The starting design is a 116-residue nanobody that sits against a PPC domain-containing protein from Halobacteriovorax. Its CDR3 lies mainly along the target's strands, CDR2 meets a helix and the residues nearby, and CDR1 and the framework make further contact. All the structures and binding effects here come from computation, and none has been measured.

Target sequence: MKYVKEGNLVFVVIDKGEDLFSSLYKVQSELGFLGAQVSGIGALKDIEIGFFHCDEKNYDRTTIESEKELLALNGNFTFNEGKPFYHLHTVLGNEDYTTSGGHLFSATVAVTCEVYLQVHNIRIERKPNTEIGLNLCELC

Starting nanobody: QLQLVESGGGLVQAGGSMRLSCAASGSISKSYMGWHRQAPGKQRELVAAIYGGYTYYDDSVKGRFTISRDNTKNTVYLQMNSLKVEDTAVYYCARSTPSSDAPDYWGQGTQVTVSS

Backbone model:
């Protein structure tokens, strides 16, 4: 994995076989930014995605072992009860040109993954919300 | 289902060292693994976490505690040095994915008691 930075814009290239989240956390740890907008494209495999069921207050998760086109990677970097946290959603392209997607829990880069980070130093914390069943952003 | 089993807790004098182990029943190579602790009358708190080459430490333990893992043994370790009485707690191993807001699997916990 390699990246370049100009001002508050970071461009990250993640290589085949590398872990998506481990790579993004490494960039944040090295650059020390407190927040970011995330966008990206590429190809992923060994993908875990989920759908949050409000009535059960739980994710329904599924694993996709095969390679998928990463048509959209969108999300942000914040802090979850003090811990660094990437909240990412994805749209995946199937071989038949249909799509699937959801909340992205994990993935391996299948070919390449190209990610922009628009970084900032606004610290946003996520706190438990027992009514919803998720840790939600708290803005002051 | 993933099962997590902690070991290595016990009684230790202040200034001493202790190593905790967490054995997982399955692969942890794609897991965000963490150690949490709960002191009497306090909320459970994240102490340290590891995911790939990324590590996190709470400010109260930085420089004293080291998290590591062995993916071939599906085991996570917490090396605790320069122990203080304030480190007395039940220590829990936990598994999550890097984009989960809470762990989805917990161990039963191991007691660490630091005496003055």
């Amino acid at each position: 994995m390699k990246y370049v930075k100009e001002g508050n814009l970071v461009f990250v290239v993640i290589d085949k076989g590398e872990d998506l989240f481990s790579s993004l956390y490494k960039v944040q740890s090295e650059l020390g930014f407190l927040g970011a907008q995330v966008s990206g494209i590429g190809a992923l495999k060994d993908i875990e995605i989920g759908f949050f069921h409000c009535d059960e207050k739980n994710y329904d998760r599924t694993t996709i072992e095969s390679e998928k086109e990463l048509l959209a990677l969108n999300g942000n970097f914040t802090f979850n009860e003090g811990k660094p946290f990437y909240h990412l959603h994805t749209v995946l392209g199937n071989e038949d040109y249909t799509t699937s997607g959801g909340h992205l829990f994990s993935a391996t880069v299948a070919v390449t993954c190209e990610v922009y980070l628009q970084v900032h130093n606004i610290r946003i914390e996520r706190k438990p919300n027992t009514e919803i069943g998720l840790n939600l952003c708290e803005l002051c | 289902q993933l099962q997590l089993v902690e070991s290595g807790g016990g009684l230790v004098q202040a200034g001493g060292s202790m190593r905790l182990s967490c054995a997982a029943s399955g692969s942890i190579s794609k897991s965000y693994m963490g150690w949490h602790r709960q002191a009497p009358g306090k909320q459970r708190e994240l102490v340290a976490a590891i995911y790939g080459g990324y590590t996190y430490y709470d400010d109260s333990v930085k420089g004293r505690f080291t998290i590591s893992r062995d993916n071939t043994k599906n085991t996570v370790y917490l090396q605790m040095n320069s122990l203080k009485v304030e480190d007395t707690a039940v220590y829990y191993c936990a598994r999550s994915t890097p984009s989960s807001d809470a762990p989805d699997y917990w161990g039963q916990g191991t007691q660490v008691t630091v005496s003055s």

Numbering runs sequentially along each chain and follows no antibody scheme. In the binder's CDR3, the stretch from Thr97 to Asp101 hydrogen-bonds to target residues including Arg61, Asn80, His103 and Asn135. In CDR2, Tyr51, Tyr54 and Tyr56 spread across the target's Asp19, Phe21, Ser22, Tyr25 and Pro84. The binder's Tyr32 and Leu46 rest against target Lys83, and its Lys30 forms a salt bridge with target Asp46. Each round makes one mutation in the baseline, meaning the best design so far, and is judged against it.

In round 1, the p.Ser99Thr variant is predicted to bind the target worse. The binder's Ser99 lies against target Phe21 and hydrogen-bonds to His103 and the backbone of Tyr86. Threonine keeps the hydroxyl and adds a methyl group, and with it the complex cannot be modelled reliably. A plausible reading is that the site has little room for a larger side chain. The starting design remains the baseline.

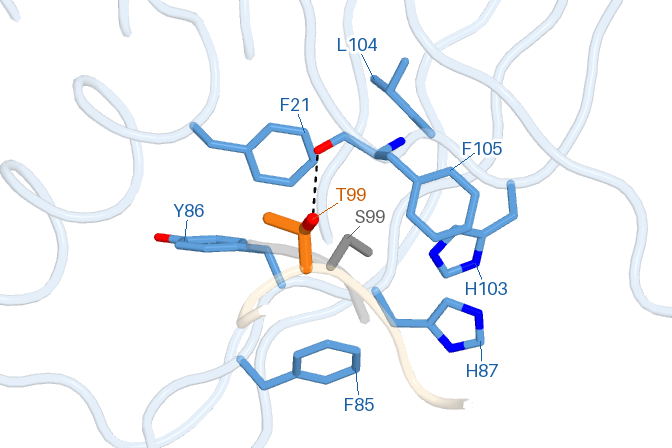
The p.Ser99Thr site, with the old side chain in gray, the new one in orange, and target residues including Phe21, Tyr86 and His103 in blue. In every panel, a dashed line is a polar contact in that particular model; only those that persist from model to model count as bonds in the text.

With p.Gly53Asp installed in round 2, the nanobody is expected to be a better binder. Both glycine and aspartate at this CDR2 position only graze Ser22 on the target's helix, and the binder's neighbouring Tyr54 loses its contact with target Pro84. These contacts don't explain the gain, although replacing a glycine could make the loop less flexible. Asp53 is carried forward.

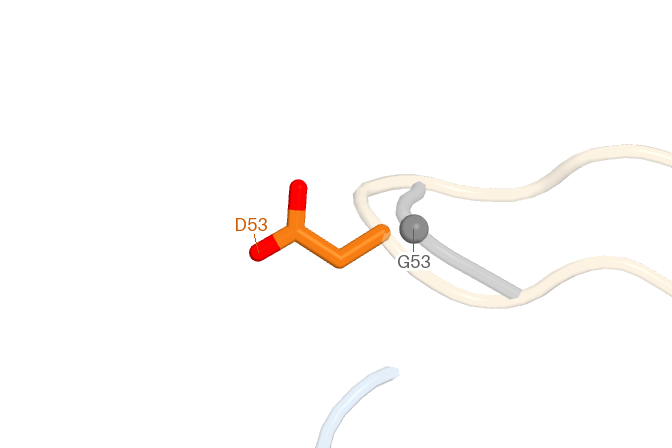
The p.Gly53Asp site, with no target residue close enough to be drawn.

After p.Ser100Ala in round 3, the binder is predicted to bind more tightly. In CDR3, Ser100 hydrogen-bonds to target Arg61, whereas alanine gives up that bond and settles against target Phe105. A small nonpolar group beside an aromatic ring may be worth more here than a hydroxyl that has to shed water to reach its partner. Ala100 joins the baseline.

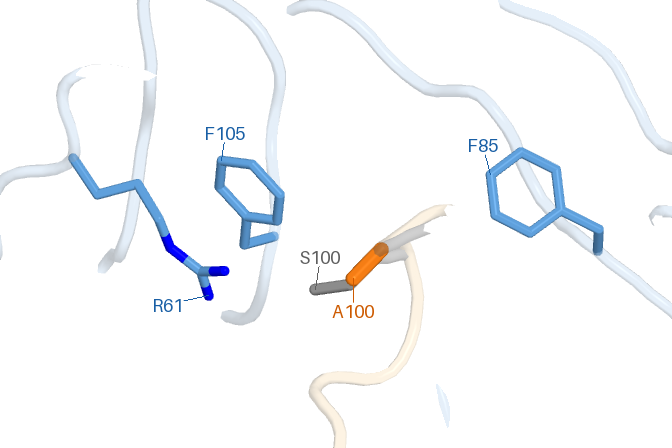
The p.Ser100Ala site with target Arg61, Phe85 and Phe105.

Round 4 brings p.Tyr56Arg, which is expected to lower affinity sharply. The binder's Tyr56, in CDR2, rests on target Pro84 and hydrogen-bonds to the backbone of Gly82 in the adjoining loop. Aromatic rings pair well with proline, and a flexible, charged arginine is probably a poor substitute. The variant has no dependable predicted placement, so its contacts are unknown. Tyr56 stays.

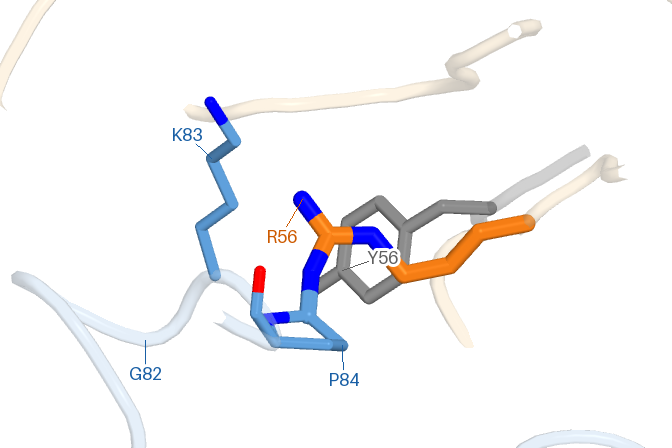
The p.Tyr56Arg site with target Gly82, Lys83 and Pro84.

The p.Tyr54Phe variant of round 5 is computed to bind less well. Tyrosine at this CDR2 position lies along the target's helix at Ser22 and Tyr25. Phenylalanine keeps Tyr25 but trades Ser22 for the target's Ser29 and Pro84. Elsewhere, binder Lys30 gains a hydrogen bond to target Thr108, and binder Tyr32 and Tyr56 pick up target Tyr25 and Lys83, respectively. The contacts don't account for the loss, a useful reminder that a busier interface need not be a better one. The mutation is dropped.

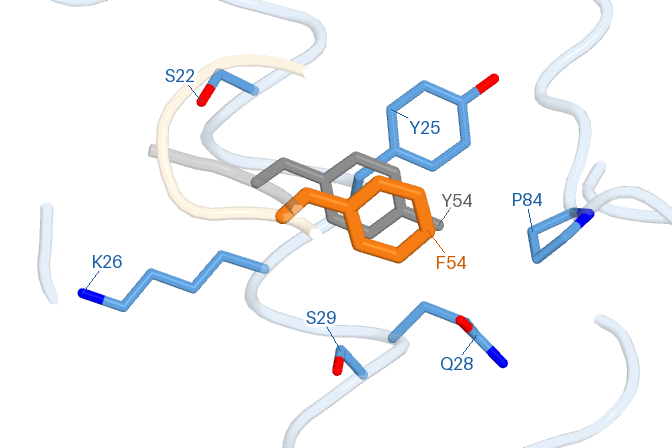
The p.Tyr54Phe site with target residues including Ser22, Tyr25, Ser29 and Pro84.

With p.Asp101Leu in place for round 6, the nanobody is predicted to be a far poorer binder. Asp101, in CDR3, hydrogen-bonds through its own backbone to target Asn80, and it both touches target Asn135 and bonds to that residue's backbone. Leucine has a similar branched shape but no polar group, and no trustworthy binding mode emerges with it. A purely aliphatic side chain may be ill suited to these polar neighbours. The baseline is unchanged.

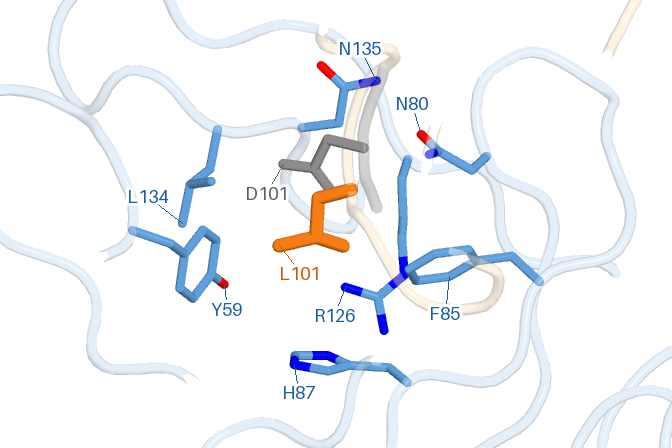
The p.Asp101Leu site with target residues including Asn80, Phe85, Leu134 and Asn135.

After p.Asp101Tyr in round 7, the binder is expected to bind about as before. Tyrosine keeps the backbone hydrogen bond to target Asn80, loses the bond to the backbone of Asn135, and spreads over the target's Tyr59, Phe85, Leu134 and Asn135. Meanwhile, binder Ser99 gains contact with target Phe105, and binder Tyr56 loses its bond to target Gly82. Broad aromatic packing seems to make up for the lost polar contacts. With no clear gain, Asp101 stays.

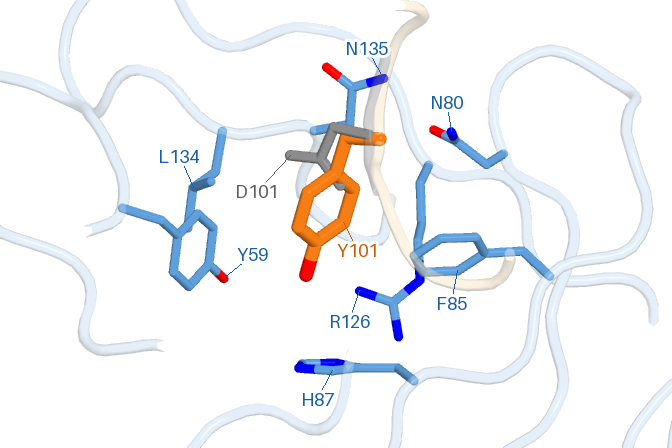
The p.Asp101Tyr site with target residues including Tyr59, Phe85, Leu134 and Asn135.

In round 8, p.Asp101Ser is expected to reduce affinity. Serine retains the backbone hydrogen bond to target Asn80 but loses both the bond and the packing that aspartate makes with target Asn135. It is probably too short to reach, and unlike tyrosine it offers no extra surface in exchange. The baseline keeps aspartate.

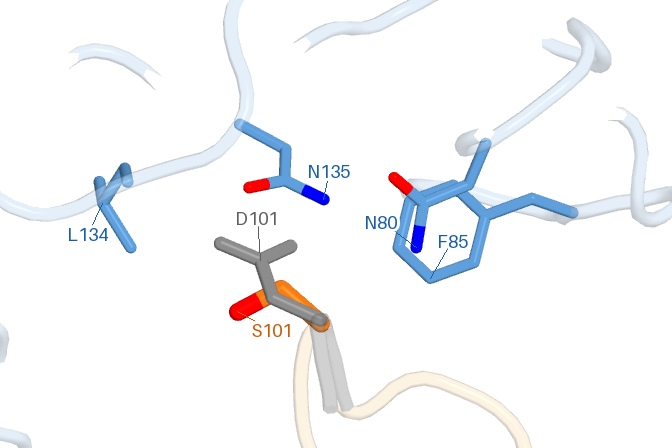
The p.Asp101Ser site with target Asn80, Phe85, Leu134 and Asn135.

Round 9's p.Tyr56Asn variant is predicted to bind more weakly. Asparagine still touches target Pro84, but the hydrogen bond that tyrosine makes to the target's Gly82 backbone is gone. The shorter, neutral side chain probably preserves the general arrangement while covering the proline less well than a ring does. It is not carried forward.

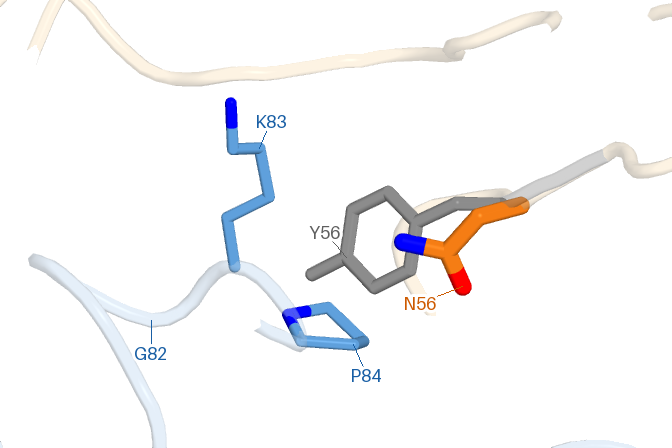
The p.Tyr56Asn site with target Gly82, Lys83 and Pro84.

Round 10 installs p.Ser99Thr again, now alongside Asp53 and Ala100, and the result is computed to be a much inferior binder. Serine in this baseline still fits among the target's Phe21, Tyr86 and His103, and threonine again leaves the binder's position uncertain. Seeing the same direction in both backgrounds supports the idea that the site is cramped. The mutation is set aside.

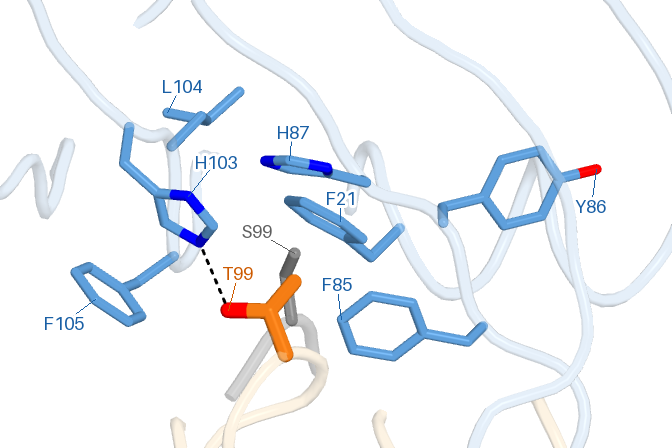
The p.Ser99Thr site with target residues including Phe21, Tyr86, His103 and Phe105.

After p.Lys30Val in round 11, the binder is predicted to hold the target more loosely. Lys30, in CDR1, only brushes target Asp46 in the current baseline, and valine makes no consistent contact at all. So faint a contact explains little, but lysine may still supply some attraction to the aspartate, or simply suit an edge position better than a hydrophobic residue. Lys30 is retained.

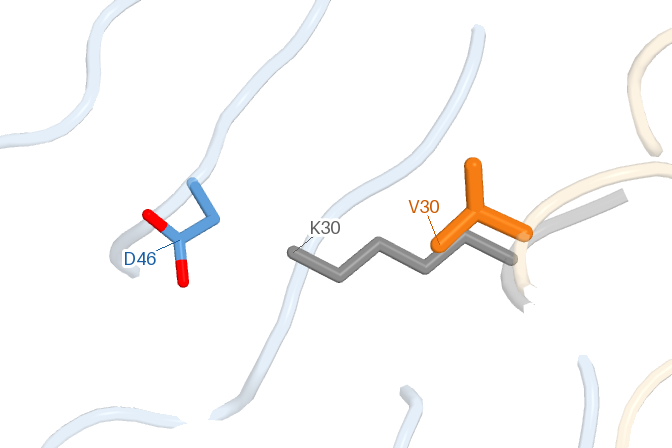
The p.Lys30Val site with target Asp46.

In round 12, p.Tyr32Asn is expected to cut affinity substantially. The binder's Tyr32, also in CDR1, leans on target Lys83, and an aromatic face is a good partner for both the hydrocarbon stem and the charged tip of lysine. Asparagine offers no such face, and the variant cannot be placed on the target with any certainty. The ring may also help shape the binder's own loops. Tyr32 stays.

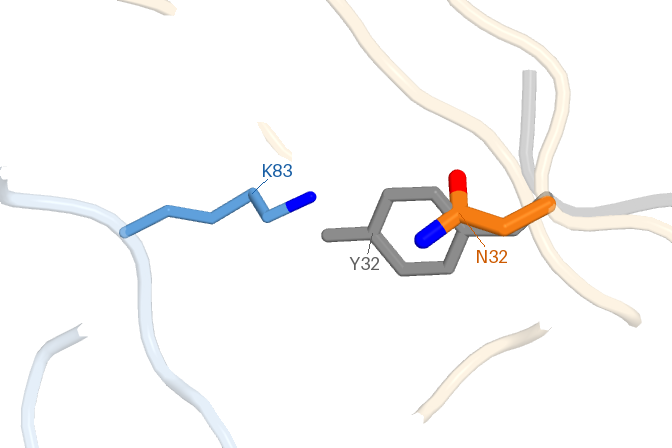
The p.Tyr32Asn site with target Lys83.

The p.Asp101Lys variant in round 13 is modelled as binding far worse. It replaces the aspartate that engages the target's Asn80 and Asn135 with a long, positive side chain, and it yields no reliable complex to inspect. Losing the negative charge cannot be the whole story, since neutral tyrosine is tolerated. More likely, lysine reproduces neither aspartate's hydrogen bonding nor tyrosine's flat packing surface. The baseline stands.

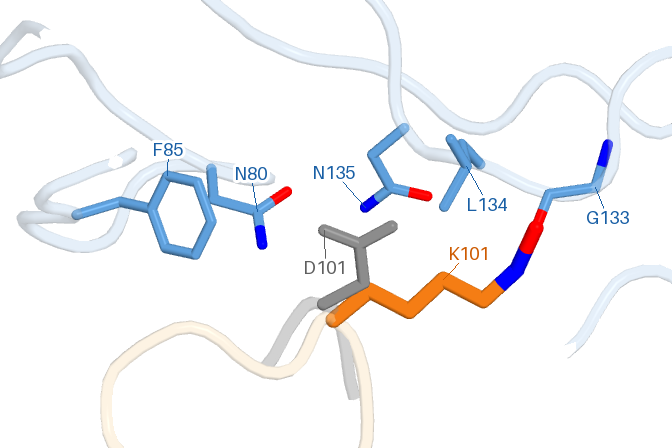
The p.Asp101Lys site with target residues including Asn80, Phe85, Leu134 and Asn135.

After p.Ser99Gly in round 14, the binder is predicted to bind much more tightly. Serine's side-chain contacts with the target's Phe21, Tyr86 and His103 disappear, and binder Tyr51 also loses touch with Phe21. Glycine keeps the backbone hydrogen bond to target His103 and adds a backbone-to-backbone bond with target Phe105. The likely explanation is that removing the side chain lets CDR3 lie closer to this strand and pair with it directly, which also fits the poor showing of threonine. Gly99 enters the baseline.

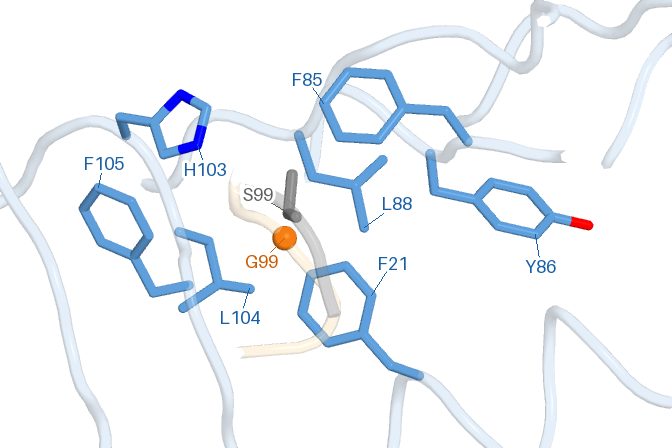
The p.Ser99Gly site with target residues including Phe21, Tyr86, His103 and Phe105.

In round 15, p.Gly99Asn is expected to lower affinity by a large margin. Glycine's backbone bonds to the target's His103 and Phe105, whereas the asparagine variant has no well-defined predicted fit. Asparagine has ample hydrogen-bonding capacity, so the trouble is presumably its bulk, which would hold the loop away from the strand. Gly99 is kept.

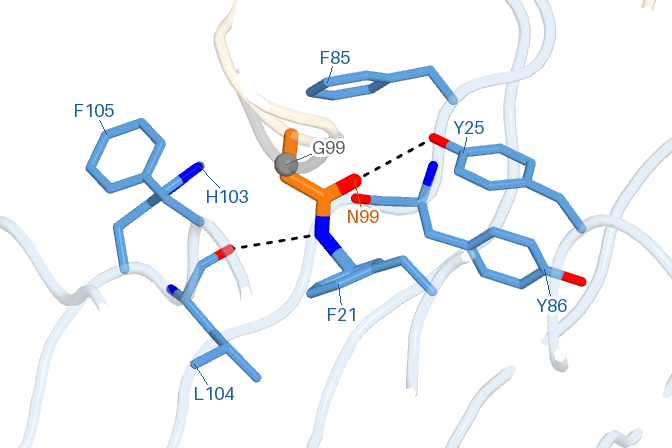
The p.Gly99Asn site with target residues including Phe21, Tyr25, His103 and Phe105.

The p.Tyr51Phe variant of round 16 is predicted to bind worse. In CDR2, Tyr51 contacts the target's Asp19 and Ser22 and hydrogen-bonds to Asp19. Phenylalanine keeps that packing and adds target Phe21, but it has no hydroxyl for the bond, and binder Tyr54 also slips away from target Ser22. The hydroxyl's pairing with the aspartate appears to matter more than the added nonpolar contact. Tyr51 remains.

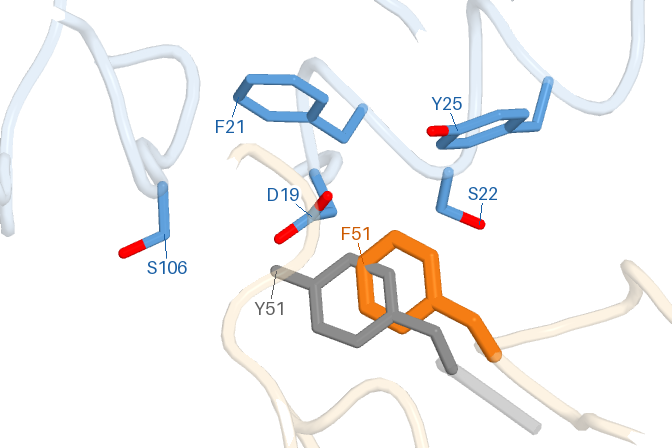
The p.Tyr51Phe site with target residues including Asp19, Phe21 and Ser22.

With p.Tyr56Glu installed in round 17, the nanobody is expected to be a much weaker binder. In this baseline Tyr56 rests on target Pro84. Glutamate touches both Pro84 and target Lys83, but forms no salt bridge with the lysine. Since positive, neutral polar and negative replacements all fall short, the simplest inference is that this spot favors tyrosine's ring against the proline. The baseline keeps it.

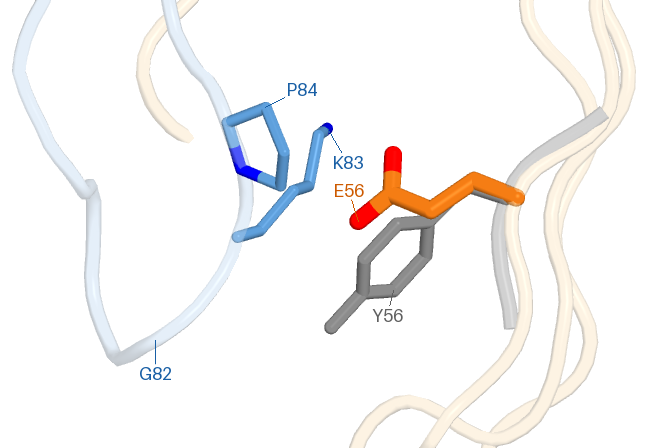
The p.Tyr56Glu site with target Gly82, Lys83 and Pro84.

After p.Gly52Leu in round 18, the binder is computed to bind more tightly. Glycine at this CDR2 position has no persistent contact with the target, while leucine reaches target Asp19. The binder's Asp53 and Tyr54 both come up against Lys26 on the target's helix, and Tyr54 leaves target Ser22. The benefit may come from leucine's added surface, from a shift of CDR2 along the helix, or from both. Leu52 is carried forward.

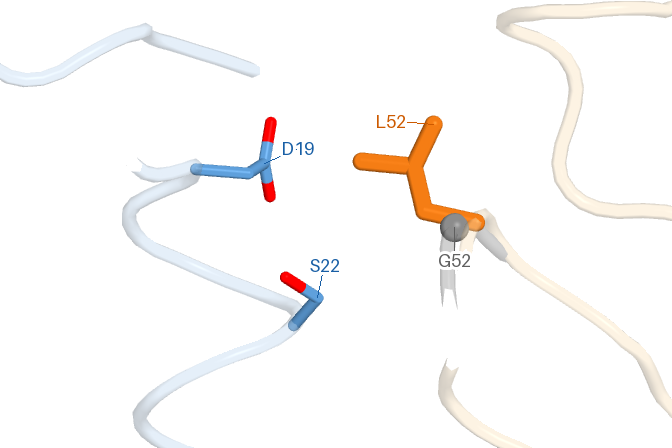
The p.Gly52Leu site with target Asp19 and Ser22.

The best design of the series combines p.Gly52Leu, p.Gly53Asp, p.Ser99Gly and p.Ser100Ala. It is predicted to bind far better than the starting design, and its interface is modelled with confidence. In that model the binder's Asp53 forms a salt bridge with target Lys26, a contact not seen when the aspartate is first introduced.

Final sequence: QLQLVESGGGLVQAGGSMRLSCAASGSISKSYMGWHRQAPGKQRELVAAIYLDYTYYDDSVKGRFTISRDNTKNTVYLQMNSLKVEDTAVYYCARSTPGADAPDYWGQGTQVTVSS

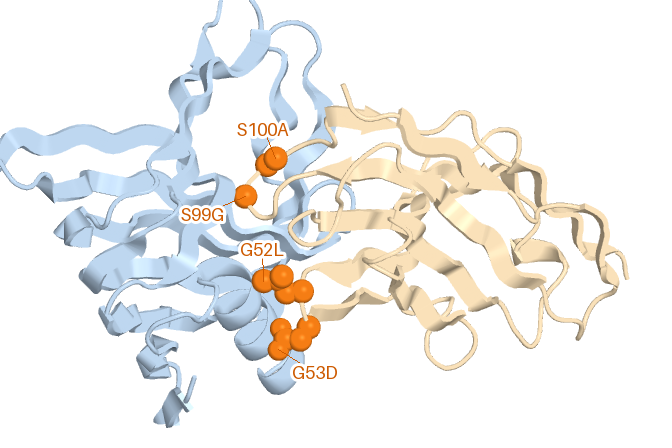
The whole final complex, with the target in pale blue, the binder in pale orange, and the side chains that differ from the start as orange spheres.

For this target, the predictions favor a CDR3 that can bring its backbone right up to the strand carrying the target's His103 and Phe105. That means glycine at binder position 99, where serine does much less well and threonine and asparagine do worse than the residues they replace, followed by alanine at 100 against Phe105. Binder position 101 does best with aspartate bonding to target Asn135, or about equally with tyrosine covering the surrounding surface, while serine and especially leucine or lysine are disfavored. The binder's Thr97, Pro98 and Leu46 also sit in the interface, but no mutation tests them.

Outside CDR3, the predictions favor keeping the binder's tyrosines: Tyr32 against target Lys83, Tyr56 against target Pro84, Tyr51 with its hydroxyl on target Asp19, and Tyr54 along the helix. Leucine at binder position 52 and aspartate at 53 are preferred over glycine, and lysine at 30 over valine. The changes they argue against are adding bulk at 99, removing the hydroxyl at 51 or 54, shrinking Tyr32 to asparagine, and replacing the ring at 56 with a small polar side chain or, above all, a charged one.